The target, a PEP-utilizing enzyme from Rhodococcus pyridinivorans: MNSNEVNSTMSGNWRVASPGEVRGRAVVVRSQVDLARVTPGSVLVATQTDVNYAAQMLTAAAVLTEDGGRYSHAAIFCRENAIPCMVGIEGLLDAVTDGAEIVVSTGNRTLEIREVQA

The starting binder, an antibody Fv: VH: QVQLQESGPGLVAPSQSLSITCTVSGFSLTGVFMNWVRQPPGKGLEWLGMIWNEELLDYNSALKSRLSISKDNSKSQVFLKMNSLHTDDTARYYCARETEKGFEYWGQGTTLTVSS VL: DIVLTQSPASLSASVGETVTITCRASGNIKNYLAWYQQKQGKSPQLLVYSASKLLDGVPSRFSGSGSGTQYSLKINSLQPEDFGSYYCQHDKYATDTFGGGTKLEIK

Structure prediction before any mutation:
Amino acid sequence: MNSNEVNSTMSGNWRVASPGEVRGRAVVVRSQVDLARVTPGSVLVATQTDVNYAAQMLTAAAVLTEDGGRYSHAAIFCRENAIPCMVGIEGLLDAVTDGAEIVVSTGNRTLEIREVQA
Amino acid sequence: QVQLQESGPGLVAPSQSLSITCTVSGFSLTGVFMNWVRQPPGKGLEWLGMIWNEELLDYNSALKSRLSISKDNSKSQVFLKMNSLHTDDTARYYCARETEKGFEYWGQGTTLTVSS
Amino acid sequence: DIVLTQSPASLSASVGETVTITCRASGNIKNYLAWYQQKQGKSPQLLVYSASKLLDGVPSRFSGSGSGTQYSLKINSLQPEDFGSYYCQHDKYATDTFGGGTKLEIK
């Protein structure tokens, strides 16, 4: 049990690109260097994705992007691979701290963000 | 050749339920977003909802308590059901296939009249 | 939900004139906007997607522009076949909505 948890919830009318309910640790990808931190079970968080993200996206528990629609690279790739994905999440990169625990619900269009202050 | 054809009851009494079928050909319903749109006489277009599969659906928020969209991939059919009909539900009902560009393919629509 | 407000609601113009129709969104839709043409008694037809990209086969006299909350469809040198109704539509959020439409009539 974490000794000091800070929880917040985001919700919005975001586009669900591929459905799913998952929990995982956020990896905020702002550059190629950050992709190396994506491991199995990670929630990949980015402004958008492209072909350079494909290997890491295959291992991610979910993919969340700030930009994009149902036919962005992230959306198409995730639908084809049955990886939970929501796109167009305004304010995503400001709201999610790298390493935070995220509970992703595409059914509710919610993100529960749990940050531990050690 | 992509084709969409709506069919429905034409005339329905108030408080009853509507069932409209969109039959498609020239493509598989697997892996496409299908949309329903209506247009009251002399008025604009109103989006009703969409379906990808049973786990990925969206509805017009004002109407969602009365709407149900489903499909049967093997029959190439998409279904729109609407309960508790009002005279205000009188409209031409369209199905449309979405692509990355938008609602690129439309049926010709079917008219529903709600009248006692 | 995002509300799209089209103006004008109706417009009369002559063949050869240039007209502009506007679509204002209640929130930033980041160019996730399409324009449709509907001729009397026909189904809508997609003209413009992503705010400014023309569907193949759409004449170059049509152009879409805008960003953020303000979008426009411009029709240069109107032809007889351009008269009808025009609708904007956003697809940024989970629900799609149409603008109220603009009826373009021959003067």

The site is mostly loops, with four arginines among its residues. VH Phe33 rests against the target's Arg70, Tyr71 and Arg79, while VH Glu98, VH Asp58 and VL Asp96 form salt bridges with Arg70, Arg109 and Arg15, respectively. VL Tyr32 covers Gly68 and Gly69, and the CDR-L3 backbone hydrogen-bonds to Asn13 and Arg15.

Binder residues are labelled VH or VL and numbered sequentially along each chain; unlabelled residues are the target's. All structures and binding effects here are computer predictions, not measurements. Each trial modifies the best design so far, called the template.

Trial 1 changes VH methionine 50 to tryptophan, leucine 56 to tryptophan and aspartate 58 to lysine, and ranks far worse than the start. In the template, these CDR-H2 residues graze Arg70, contact Val16 and pair with Arg109, respectively. The variant cannot be placed reliably on the target. Two bulky rings may crowd the interface, and lysine may repel Arg109.

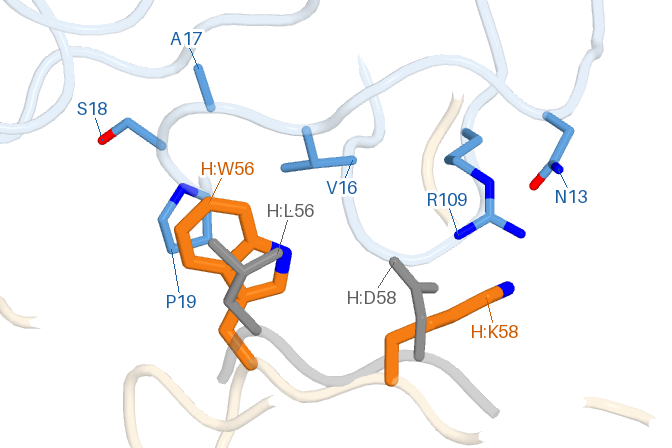
VH leucine 56 to tryptophan and aspartate 58 to lysine near Val16 and Arg109, with old side chains gray, new ones orange and target residues blue. These views use one predicted model apiece and draw its polar contacts as dashes; the description keeps to bonds found in a majority of the models.

In trial 2, VH phenylalanine 33 to leucine with VL threonine 95 to aspartate scores below the template. The CDR-H1 ring reaches Arg70, Tyr71 and Arg79, whereas the smaller leucine keeps only Arg79. In CDR-L3, aspartate loses threonine's hydrogen bond to Asn13. Either loss could account for the decline.

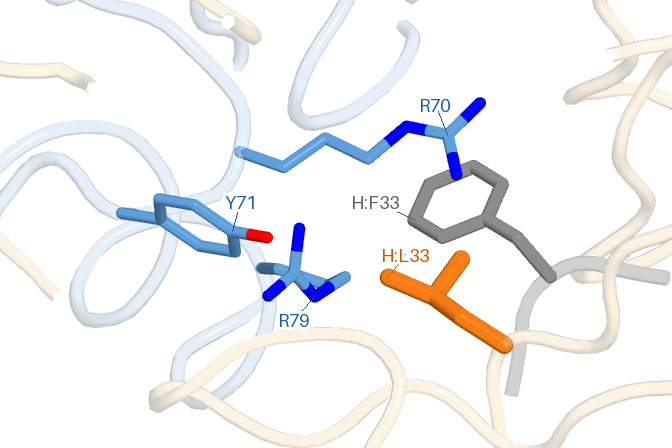
VH phenylalanine 33 to leucine, beside Arg70, Tyr71 and Arg79.

Trial 3 pairs VH phenylalanine 33 to leucine with VL tyrosine 93 to phenylalanine, and ranks worse. This time leucine holds Arg70 and Tyr71 but misses Arg79, suggesting it cannot span the patch. VL Phe93 keeps its backbone bond to Arg15 but loses the Asn13 contact and, lacking a hydroxyl, the hydrogen bond to Glu90. Gains elsewhere, including a salt bridge from VH Asp58 to Arg15, do not compensate.

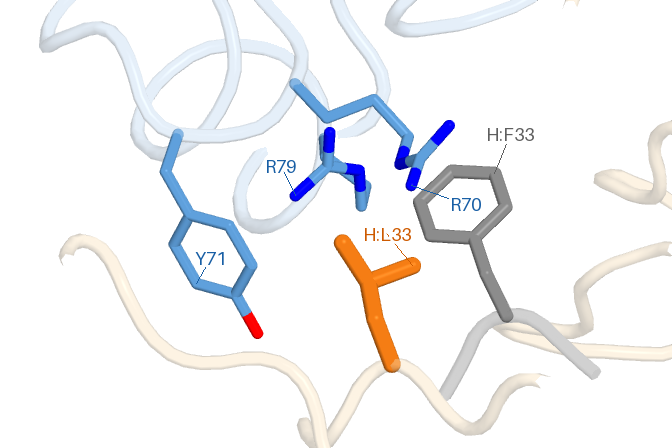
VH phenylalanine 33 to leucine in trial 3, with Arg70, Tyr71 and Arg79.

Trial 4 combines VH valine 32 to threonine, VH leucine 56 to tyrosine and VL isoleucine 29 to valine, and is predicted to be strongly deleterious. No dependable complex emerges. Of the original residues, only VH Leu56 steadily touches the target, at Val16. An aromatic ring may fit poorly there, though the other substitutions could disturb their loops.

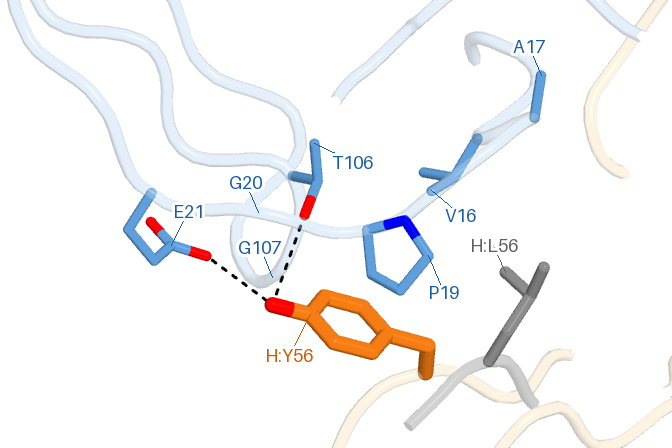
VH leucine 56 to tyrosine, near Val16, Ala17 and Pro19.

With VH phenylalanine 33 to tyrosine, VH leucine 56 to proline and VL alanine 94 to proline, trial 5 scores far below the template. Its docking is uncertain. VL Ala94 shares a backbone-to-backbone hydrogen bond with Asn13, and proline, which constrains the backbone and lacks an amide hydrogen, could upset that pairing. The VH substitutions also put contacts with Arg70 and Val16 at risk.

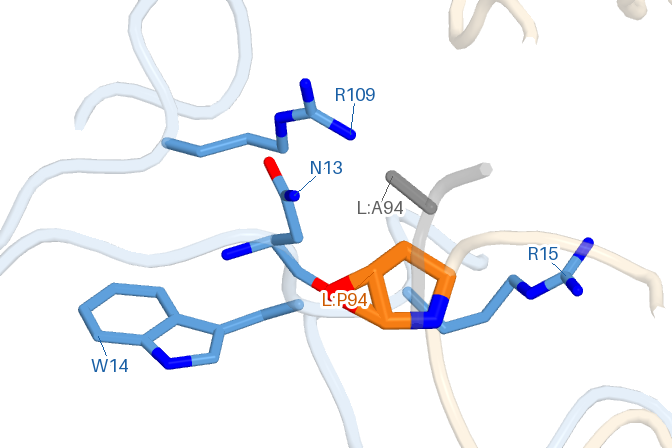
VL alanine 94 to proline, with Asn13, Arg15 and Arg109.

Trial 6 takes VH phenylalanine 33 to valine, VL aspartate 91 to valine and VL tyrosine 93 to glutamine, and ranks far worse. The binder finds no convincing position. VL Asp91 bonds to Arg15 through its backbone, so the likelier cost is removing two rings, one against Arg70, Tyr71 and Arg79, the other against Asn13.

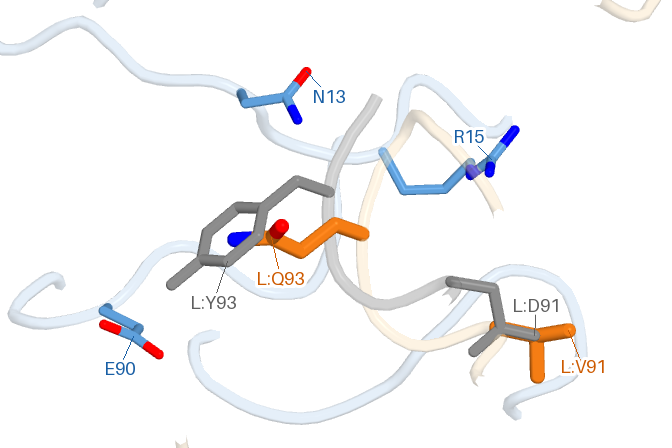
VL tyrosine 93 to glutamine and aspartate 91 to valine, near Asn13, Arg15 and Glu90.

Trial 7 changes VH methionine 50 to phenylalanine, VL lysine 92 to arginine and VL alanine 94 to valine, and is predicted to be beneficial. VH Phe50 lies against Arg70, which methionine only grazes, and VL Arg92 firms up a marginal contact with Gly88. VL Val94 preserves the Asn13 interactions while also reaching Arg109. Each somewhat larger side chain seems to fill spare room, though none can be credited alone. This becomes the template.

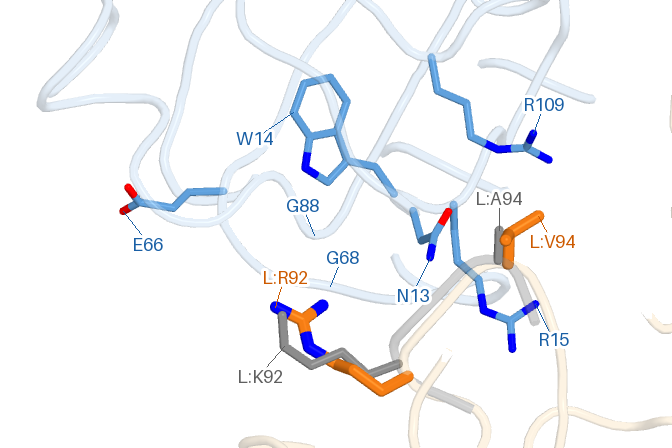
VL alanine 94 to valine and lysine 92 to arginine, with Asn13, Gly88 and Arg109.

In trial 8, VH threonine 99 to isoleucine with VL tyrosine 32 to asparagine scores far below the new template. VH Thr99 only brushes Tyr71, but VL Tyr32, in CDR-L1, covers Gly68 and hydrogen-bonds to its backbone. Glycine leaves the backbone accessible to a flat ring, and asparagine may be too short to substitute. Without a reliable structure, that remains an inference.

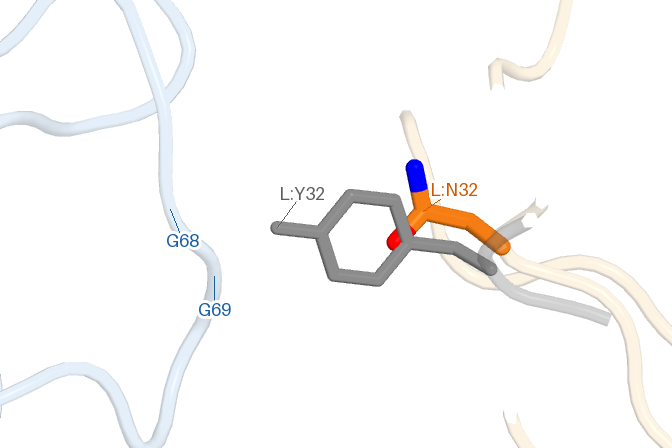
VL tyrosine 32 to asparagine, overlaid on the template's pose beside Gly68 and Gly69.

Trial 9 makes three VH substitutions, phenylalanine 33 to tyrosine, phenylalanine 50 to leucine and threonine 99 to histidine, and ranks far worse. Both phenylalanines contact Arg70 in the template; the variant's contacts are unresolved. Leucine removes a flat face suited to arginine, while tyrosine adds a hydroxyl that may not fit. VH Tyr33 has now fared badly twice, but never alone.

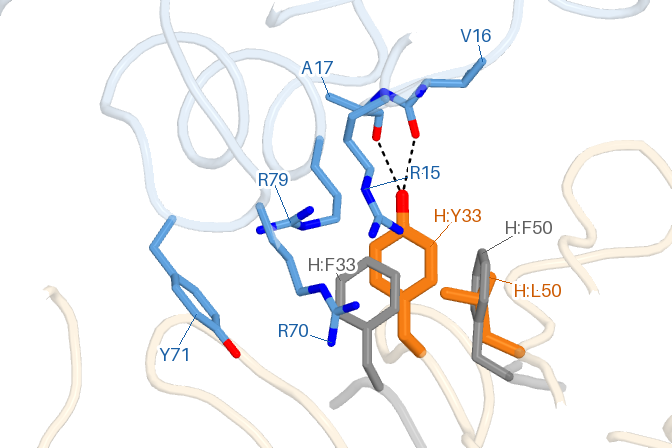
VH phenylalanine 33 to tyrosine and phenylalanine 50 to leucine, around Arg70, Tyr71 and Arg79.

Trial 10 combines VH aspartate 58 to serine with VL aspartate 91 to tyrosine, and scores above the template. Serine gives up the Arg109 salt bridge and has no steady target contact, while VL Tyr91 keeps the backbone bond to Arg15. Elsewhere, VH Trp52, VH Glu55 and VH Leu56 all gain contact with Pro19. Releasing the salt bridge may let CDR-H2 settle there, although either substitution could be responsible. Both are carried forward.

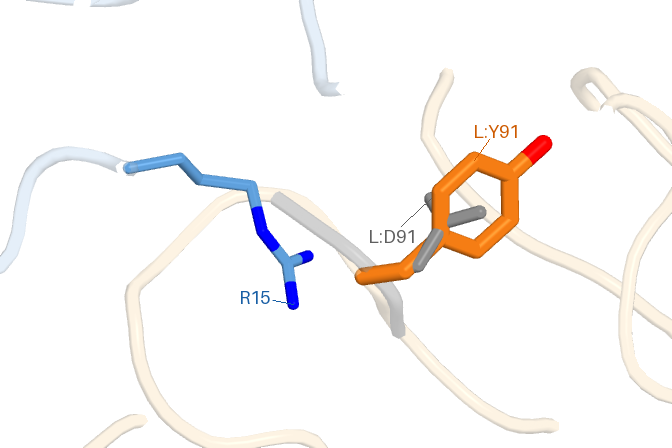
VL aspartate 91 to tyrosine, next to Arg15.

VH phenylalanine 50 to leucine and asparagine 53 to threonine, together in trial 11, are predicted to be strongly deleterious. No trustworthy arrangement results. Because VH Asn53 only skims Pro19, losing the ring against Arg70 is the more obvious explanation, consistent with trial 9, though threonine could also reshape CDR-H2.

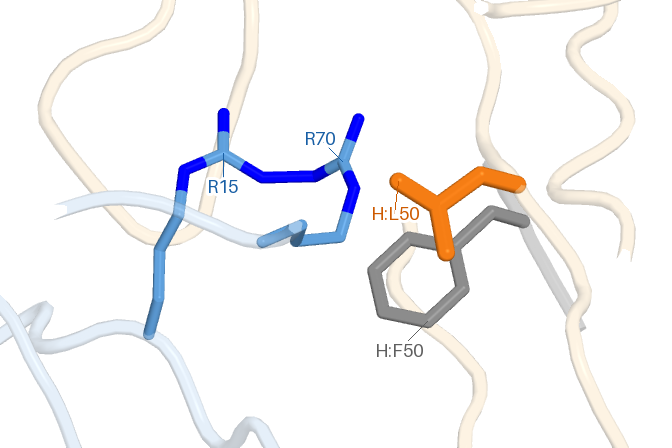
VH phenylalanine 50 to leucine, with Arg15 and Arg70.

Trial 12 changes VH phenylalanine 50 to methionine, VL arginine 92 to histidine and VL valine 94 to alanine, and ranks far worse. It replaces the side chains that gained contact with Arg70, Gly88 and Arg109 in trial 7, and leaves the binder's placement in doubt. That group apparently still matters in this template.

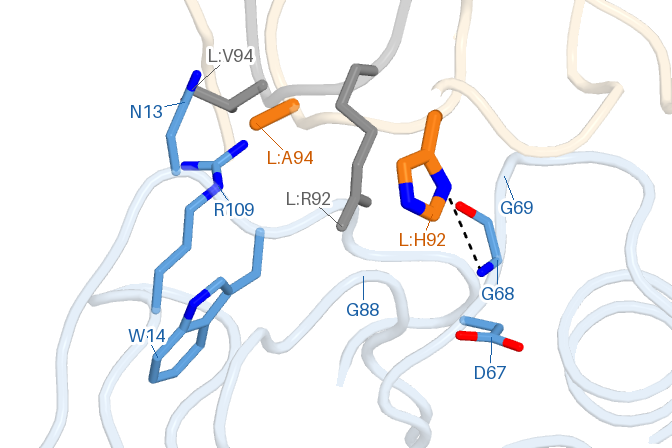
VL arginine 92 to histidine and valine 94 to alanine, near Asn13, Gly88 and Arg109.

With VH phenylalanine 50 to tyrosine, VL tyrosine 91 to glutamate and VL arginine 92 to tyrosine, trial 13 scores below the template. The local contacts do not explain why: those with Arg70, Arg15 and Gly88 persist, and VL Tyr92 adds a backbone bond to Arg15. Farther away, VL Asp96 gains a salt bridge to Arg70, but VH Glu98 loses its packing there, and VH Trp52 and VH Leu56 leave Pro19. The binder may have shifted at VH's expense.

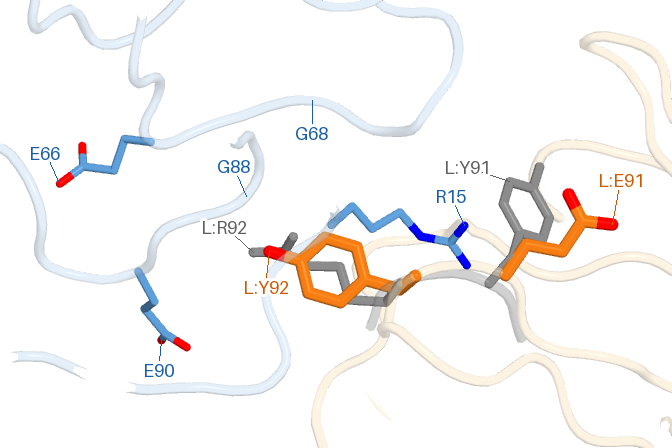
VL arginine 92 to tyrosine and tyrosine 91 to glutamate, with Arg15, Gly88 and Glu90.

Trial 14 pairs VH glutamate 100 to valine with VL arginine 92 to tyrosine, and is predicted to be strongly deleterious. The original residues lean on Tyr71 and Gly88, respectively, and the variant has no well-defined docking. Since VL Tyr92 still allows a complex in trial 13, suspicion falls on the short, branched valine in CDR-H3, though the accompanying substitutions differ.

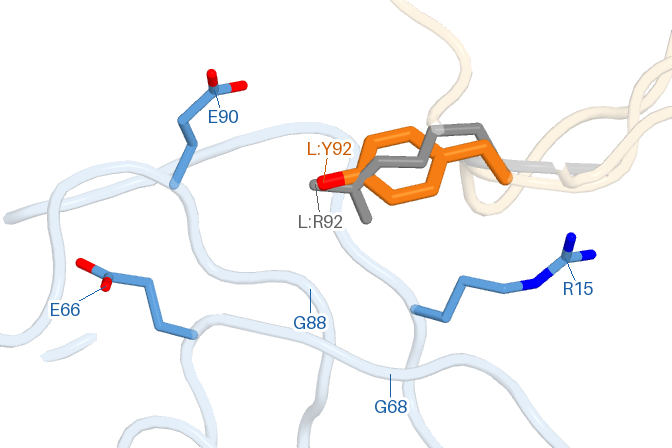
VL arginine 92 to tyrosine, overlaid on the template's pose near Arg15, Gly88 and Glu90.

The best design overall comes from trial 10: VH: QVQLQESGPGLVAPSQSLSITCTVSGFSLTGVFMNWVRQPPGKGLEWLGFIWNEELLSYNSALKSRLSISKDNSKSQVFLKMNSLHTDDTARYYCARETEKGFEYWGQGTTLTVSS VL: DIVLTQSPASLSASVGETVTITCRASGNIKNYLAWYQQKQGKSPQLLVYSASKLLDGVPSRFSGSGSGTQYSLKINSLQPEDFGSYYCQHYRYVTDTFGGGTKLEIK

It carries VH Phe50, VH Ser58, VL Tyr91, VL Arg92 and VL Val94. It ranks far better than the start, with moderate confidence in its predicted interface.

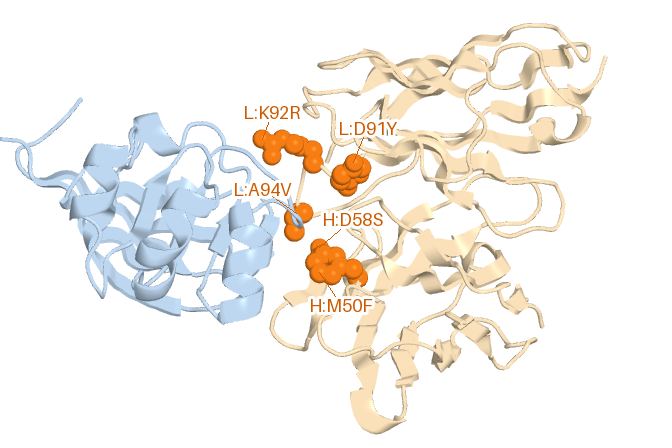
The final complex, with the target pale blue, the binder pale orange and side chains that differ from the start as orange spheres.

For this target, the predictions favor aromatic faces against the arginines: phenylalanine at VH 33 and VH 50 around Arg70, and VH Trp52 against Arg79. Acidic partners remain at VH Glu98 for Arg70 and VL Asp96 for Arg15, but the Arg109 salt bridge appears dispensable, with serine at VH 58 and valine at VL 94. The favored design also keeps VH Leu56 against Val16 and Pro19, VH Glu100 against Tyr71, VL Tyr32 over the glycine pair, VL Arg92 at Gly88 and VL Tyr93 at Asn13, with CDR-L3 backbone bonds to Asn13 and Arg15.

Because the substitutions come in groups, the cautions are tentative: avoid trading interface rings for smaller side chains, putting aromatic bulk at VH 56, or introducing proline into the contacting loops.